Designing a nanobody against a bacterial DUF2171 protein

A tryptophan, the only one in its sequence, sits on a strand of the target, a bacterial DUF2171 domain-containing protein. Around it lie neighbouring strands and a loop carrying acidic residues and glycines. The structures and binding effects described here all come from computation, and none has been measured.

Target sequence: MFDPSHVEIGDQTYLEEGGDPFGAVRGVRGEALVVWIQNAGDFEVPFGAVRSAHDHKVVLDPDRIDDALRDAIAHAEDALLSPREEIE

Starting nanobody: EVQLQASGGGLVQAGGSLRLSCAASGRTFGSYPTAWFRQAPGKEREFVTAIGGSGGSTSYTDSVKGRFTISRDNAKNTVYLEMNSLKPEDTAVYYCATRVLDVDYEYLEFEFKIYWGQGTQVTVSS

In silico complex, binder last:
């Protein structure tokens, strides 16, 4: 069971363990995390979409996030140091 | 704030090897994604390789695949670039860079910032 009390403002968010962060926790609202994504703003991420949270990292379950969040993450990855994983 | 120190460059003959180091200092939390770029005279800076913060994912530009290996030692806060089978076209100034979340807790403003190290010269003679 995910416990939001273990998440701190500034903890970085990921789609997979070992990947690069796409955003960061800005807060908690109701039963959702507020996640900031560079150049896209804030998104509410239900606690049920959290796969794990530890060591100042929050890993989301890519099967439990909505399309708007998925799209915002893809655009944020265009500015990463690593090459994009997706084609074109 | 993060400060990066790149080192390990030098002069080597074609077919030789070098190991570059990128050591980070300052207030850093956990591991950050780190990349190497290079810039040859008269050319634009180009991506060479990157490693994710946890060391799990790596990527390489096509021209160095199979010859260069990036790795990290988080206990030493250092990223390494092992360069083997060096060619004259690898001659460049090599730069490391890292991407770090910057948080202004007073206004809750967030920004991923890229920090660059000073370059280290690699010269490969034919």

Residues are numbered sequentially along each chain, not by an antibody scheme. Every swap is in the nanobody, whose binding loops are CDR1, CDR2 and CDR3. Each variant is built on and compared with the reference, the best design so far, initially the starting nanobody.

1. What does G56S+F110Y do? It is predicted to weaken binding, and is dropped. In CDR2, glycine and serine at 56 both just graze target G18. In CDR3, F110 lies against target G10, A24, V25, R26 and the tryptophan, W36. Tyrosine adds a hydrogen bond to the V25 backbone but loses G10. Its hydroxyl may fit this patch poorly, though the two swaps are not separated.

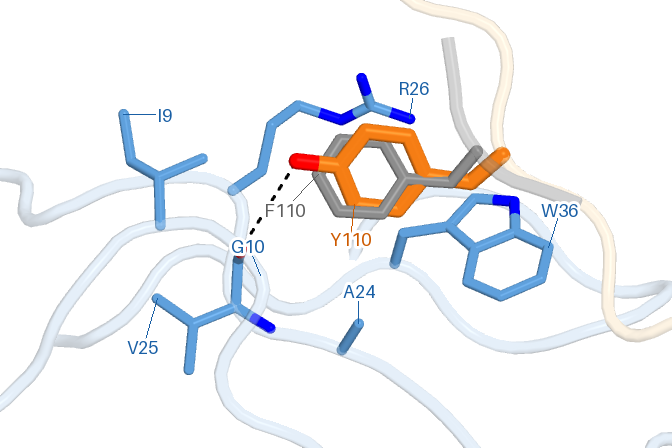
F110Y beside target G10, A24, V25, R26 and W36, with the old side chain gray, the new one orange and the target's residues blue. The close-ups each come from a single predicted structure, whose polar contacts are dashed; a bond that most other predictions lack is treated as absent in the text.

2. How does G56D fare? The modelled interaction is about the same, so the reference stays. The glycine only brushes target G18, and aspartate makes no lasting contact. This position seems peripheral enough to accept a charge.

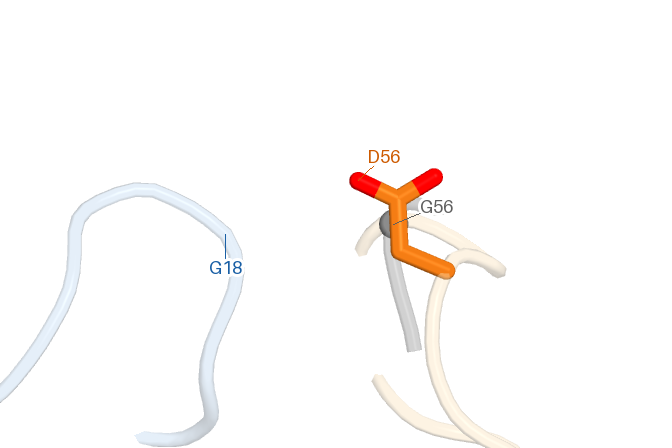
G56D near target G18.

3. What follows from F110E+E111D in CDR3? The modelled interaction gets much weaker, and the variant cannot be placed reliably on the target. The nanobody's E111 only skims target W36 and Q38, whereas F110 covers the strand surface around A24 and W36. Trading that ring for a carboxylate, which is costly to bury, is the likelier cause.

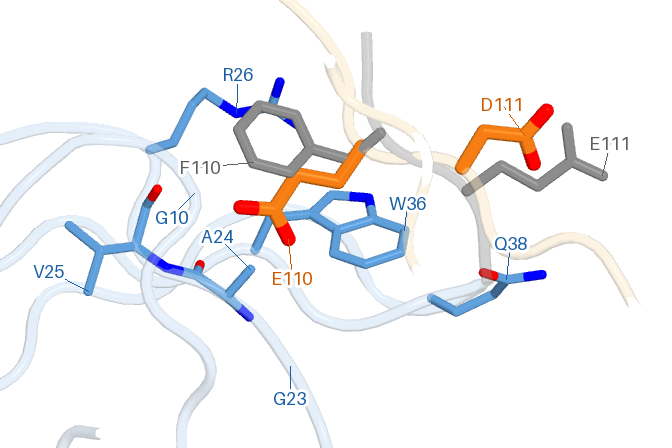
F110E+E111D laid onto the earlier design's pose, near target A24, R26, W36 and Q38.

4. What about L108G+F112E, also in CDR3? This pair is predicted to weaken binding greatly, leaving no trustworthy pose. In the reference, L108 touches target I9 and its backbone hydrogen-bonds to R26. F112 nestles among target P21, F22, G23, W36 and Q38, with a backbone hydrogen bond to Q38. Both swaps remove hydrophobic surface, and either could be responsible.

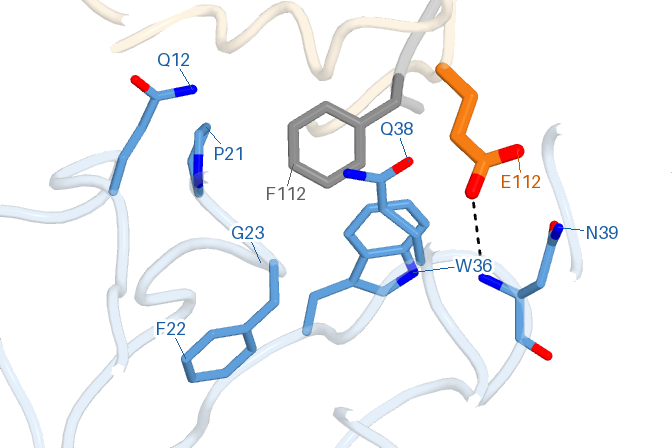
F112E among target P21, F22, G23, W36 and Q38.

5. Where does P33I+Y105S lead? The modelled interaction gets weaker, and the pair is discarded. P33 in CDR1 rests on target D20 and P21, while isoleucine just reaches D20. Y105 in CDR3 leans on target I9, and serine loses that contact. Each position gives up some packing, which plausibly explains the result.

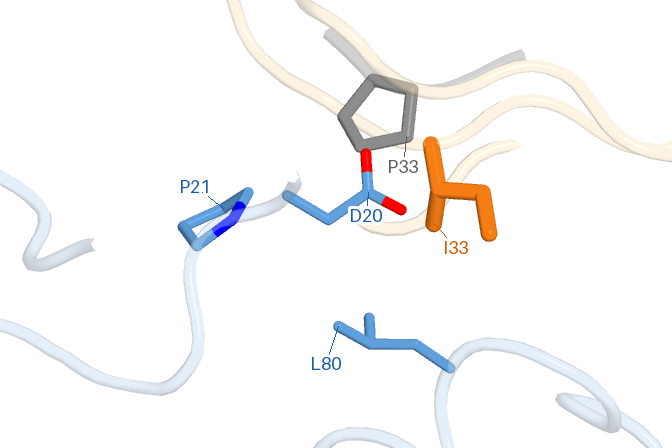
P33I beside target D20, P21 and L80.

6. What comes of R99W+F112W in CDR3? Predicted binding weakens sharply, and no dependable complex emerges. The reference's R99 hydrogen-bonds to the backbone of target P21 and lies against L80. Tryptophan may be unable to reproduce that bond, or may be too bulky for the place F112 fills beside target W36.

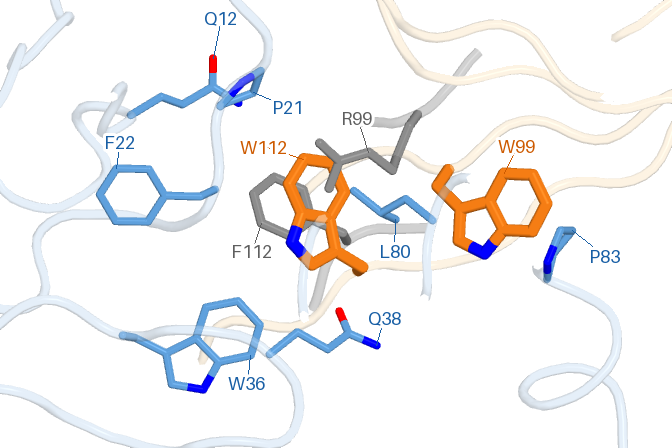
R99W+F112W near target P21, W36, Q38 and L80.

7. How does V103F+F112A in CDR3 compare? The modelled interaction is far weaker, with the binding position unresolved. V103 has only a glancing contact with target G10, while F112 is well surrounded. Alanine presumably leaves a gap beside target P21 and W36 that a new ring at 103 cannot make up for.

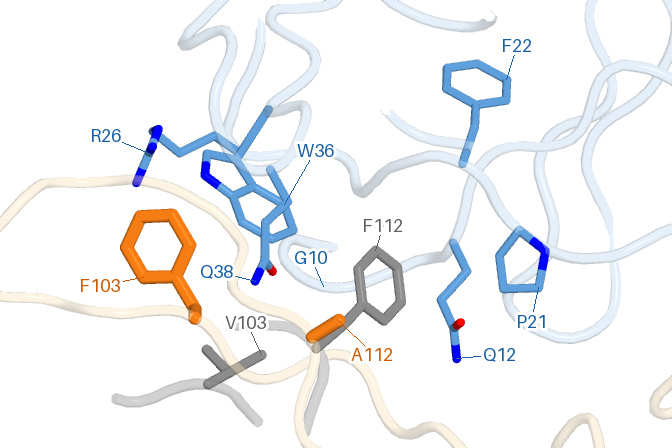
V103F+F112A laid onto the earlier design's pose, near target G10, P21, W36 and Q38.

8. What happens with S54W+S57Q in CDR2? The pair is predicted to strengthen binding and becomes the reference. S54 touches only target G18, whereas tryptophan spreads across Y14, E17, G18, K57 and V59. Q57, like the serine before it, just grazes target G18. The broad indole ring may help by covering more surface here, but neither swap is tested alone in this setting.

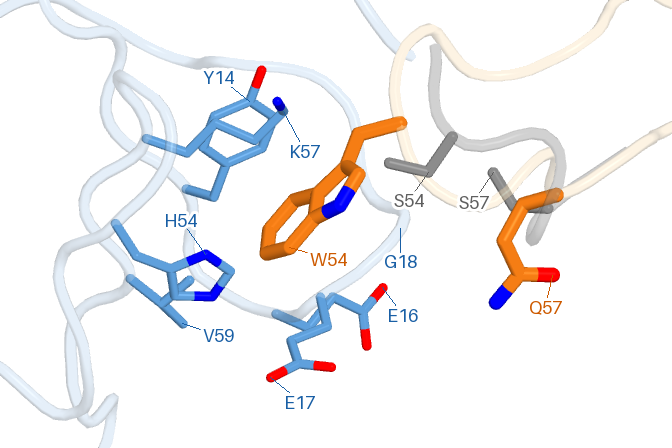
S54W+S57Q beside target Y14, E17, G18, K57 and V59.

9. What is the effect of L108F+F112K in CDR3? It is predicted to weaken binding severely, and the pose becomes too uncertain to read. Lysine puts a flexible, charged chain where F112 meets target P21 and W36, probably a poor match. The bulkier ring replacing L108 beside target I9 could also contribute.

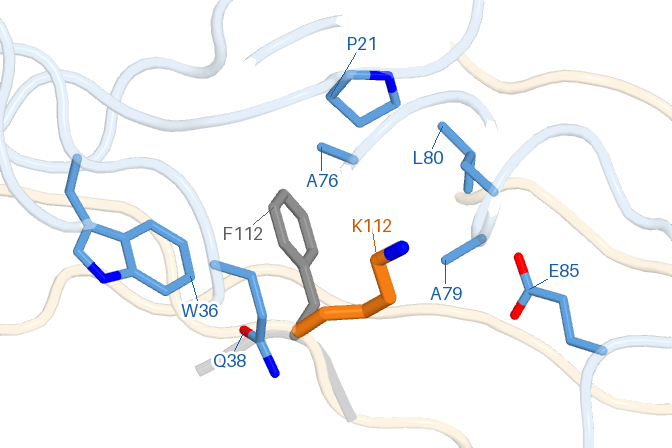
F112K laid onto the earlier design's pose, with target P21, W36, Q38 and L80.

10. How does W54S+I114V turn out? The modelled interaction gets weaker, so the reference keeps both residues. Serine at 54 touches target G18 and hydrogen-bonds to its backbone, but gives up Y14, E17, K57 and V59. Neither residue at 114, in CDR3, holds a consistent target contact. The lost coverage may matter here, though an indirect effect of I114V is possible.

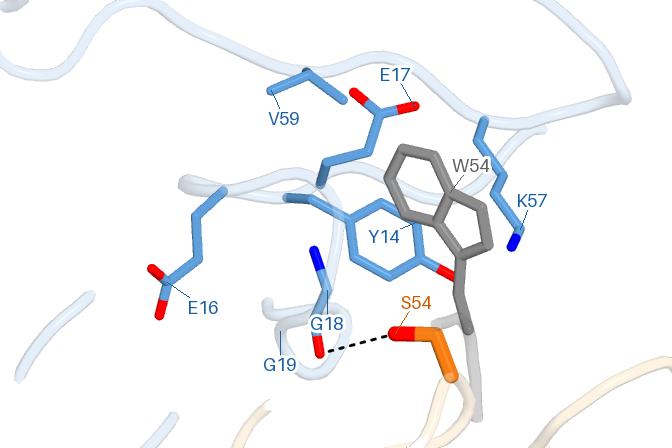
W54S beside target Y14, E17, G18, K57 and V59.

11. What does F112V do on its own? Predicted binding becomes much weaker, and the model finds no convincing placement. This time the loss belongs to position 112 alone. Valine is hydrophobic but short and branched, and probably cannot span the space between target P21, W36 and Q38 as the flat ring does.

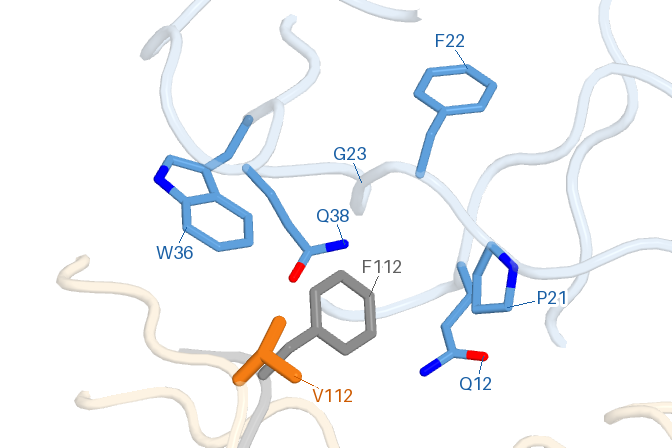
F112V among target P21, G23, W36 and Q38.

12. And P33Q+G52S, in CDR1 and CDR2? The modelled interaction gets stronger, and this variant takes over as the reference. P33 by now touches only target D20. Glutamine keeps that contact, reaches L80 and L81, and hydrogen-bonds to S82 and the L81 backbone. G52 only brushes target D20, while serine hydrogen-bonds to the G18 backbone and meets G19. The nanobody's F47 and A97 also gain contact with target L81, and its G53 backbone bonds to D20. Both new side chains seem to suit loops with exposed backbone groups, so they share the credit.

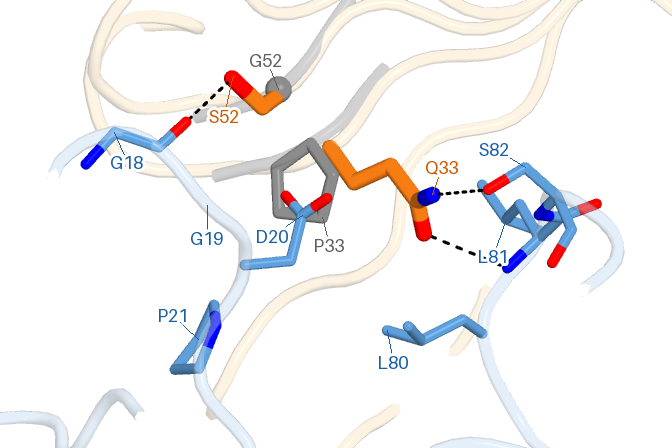
P33Q+G52S with target G18, G19, D20, L80, L81 and S82.

13. What does G53A in CDR2 bring? It is predicted to strengthen binding and is carried forward. Position 53 keeps its backbone hydrogen bond to target D20, so the changes lie elsewhere. New hydrogen bonds join the S31 backbone to target Q12, the G56 backbone to that of target G18, and Q57 to target E16. Meanwhile F47 loses target L81, F112 loses target F22, and R99 loses its bond to target P21. Alanine restricts the backbone more than glycine and may settle CDR2 into a favorable shape.

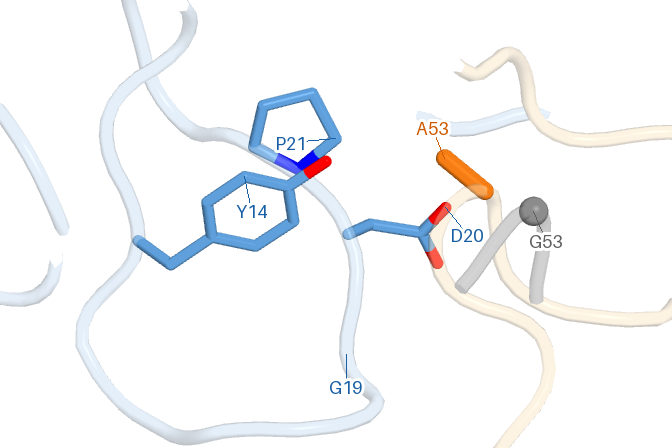
G53A beside target Y14, G19, D20 and P21.

14. What happens when W54S is made alone? Predicted binding is essentially unchanged, and the reference retains W54. Serine gives up the ring's broad coverage but hydrogen-bonds to the backbones of target E17, G18 and G19, keeping the main-chain bond to G19 as well. R99 switches its bond from target A79 to P21, and F112 regains target F22. Unlike in variant 10, serine now makes a wider set of polar links, which may offset the lost packing.

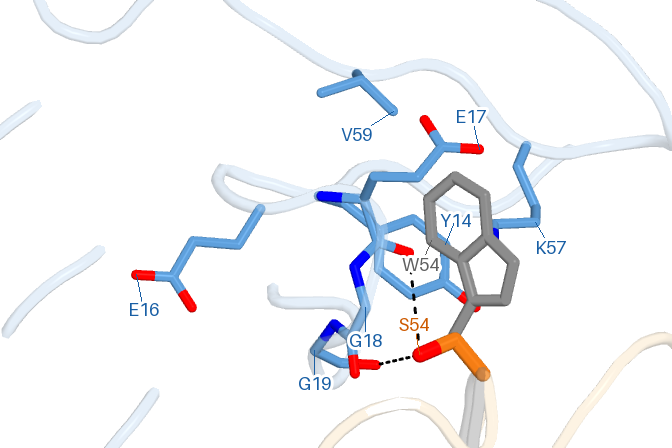
W54S with target Y14, E17, G18, G19, K57 and V59.

15. How does S52N+L101V fare? The modelled interaction gets far weaker, and the pair is set aside. Asparagine at 52 keeps the bond to the target's G18 backbone but loses G19. In CDR3, valine touches the same target residues as L101: Q12, A24 and W36. Framework F37 gains target I87, but Q33 loses target D20, L80 and its bond to S82. The local changes alone do not explain so large a drop, and the nanobody may have shifted.

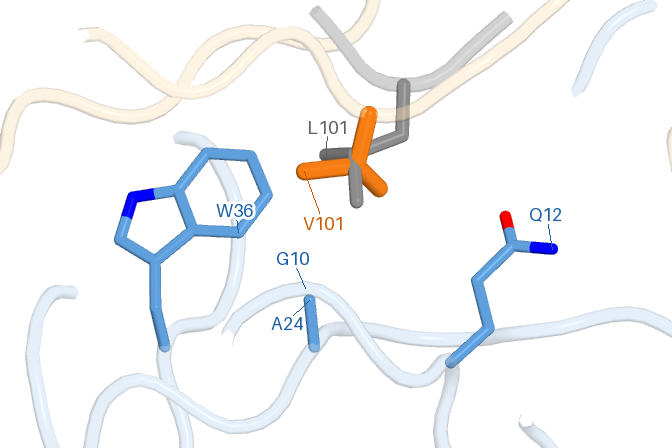
L101V beside target G10, Q12, A24 and W36.

16. What is the result of F112L? It is predicted to weaken binding greatly and is not kept. Leucine retains target W36 and Q38, including the backbone bond, but misses P21 and G23. Farther away, Q33 loses its bond to target S82, and W54 loses target V59 and its bond to G19, while R45 picks up target I87. The phenyl ring seems to help position the whole interface.

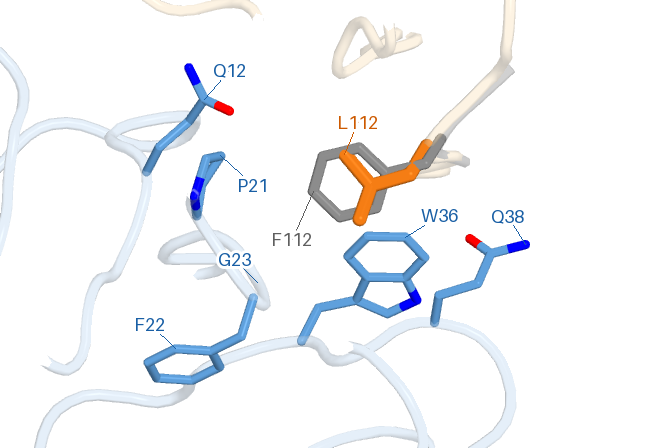
F112L among target P21, G23, W36 and Q38.

17. What about G30L+R99K? The modelled interaction becomes much weaker, so the reference stands. G30 in CDR1 grazes target Q12, and leucine makes no stable contact. Lysine at 99 keeps arginine's bond to the target's A79 backbone and its contact with L81, but no longer lies against A79 and L80. Q33 also loses its bond to target S82. Arginine's broad, flat tip may matter beyond its charge, or CDR1 may need glycine's flexibility.

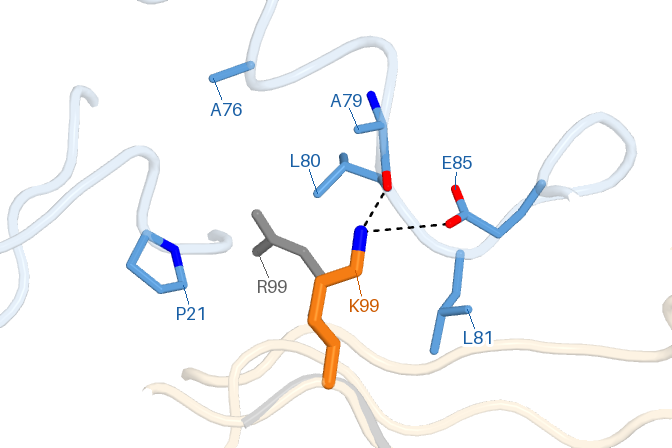
R99K near target A79, L80 and L81.

18. What does F112E do by itself? It is predicted to weaken binding drastically, with no credible pose, and is dropped. The ring's contacts with target P21, G23, W36 and Q38 probably cannot be replaced by a carboxylate that prefers water. This swap could by itself account for variant 4.

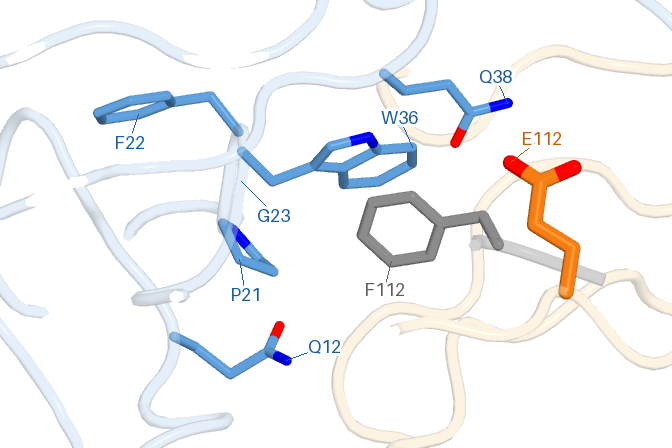
F112E among target P21, G23, W36 and Q38.

The best design overall is variant 13, carrying P33Q+G52S+G53A+S54W+S57Q. Its modelled interaction is far stronger than the starting nanobody's, and its interface is predicted with confidence.

Final nanobody: EVQLQASGGGLVQAGGSLRLSCAASGRTFGSYQTAWFRQAPGKEREFVTAISAWGGQTSYTDSVKGRFTISRDNAKNTVYLEMNSLKPEDTAVYYCATRVLDVDYEYLEFEFKIYWGQGTQVTVSS

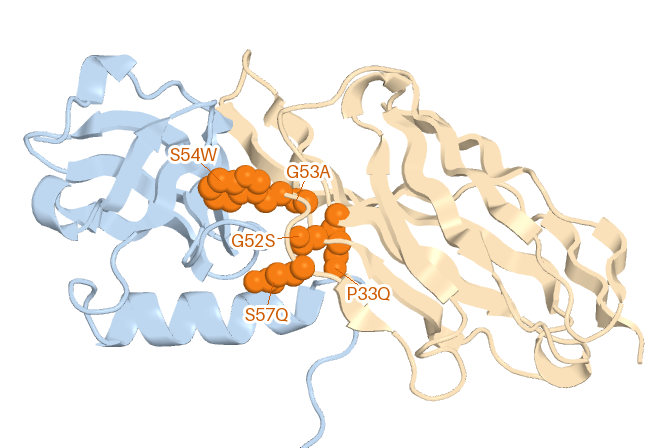
The whole final complex, with the target pale blue, the nanobody pale orange and the side chains that differ from the start as orange spheres.

What does this target want from a binder? The predictions favor hydrophobic CDR3 side chains on the strands around target W36. Phenylalanine at 112 has the clearest support, since valine, leucine and glutamate each weaken modelled binding greatly on their own. F110 and L101 cover the adjoining surface, and Y105 and L108 meet target I9, though these were changed only in pairs.

Along the target's E16 to D20 loop, the predictions favor hydrogen bonding from CDR2, with serine at 52, alanine at 53 and glutamine at 57. Position 54 accepts either a broad tryptophan or, in the final setting, a hydrogen-bonding serine. At target A79 to S82, they favor the long polar side chains of Q33 and R99, while A35, F37, A97 and I114 surround target L81.

The predictions argue against charges at 110 or 112, smaller side chains at 112, and assuming that a similar residue, such as lysine for R99, will serve equally well.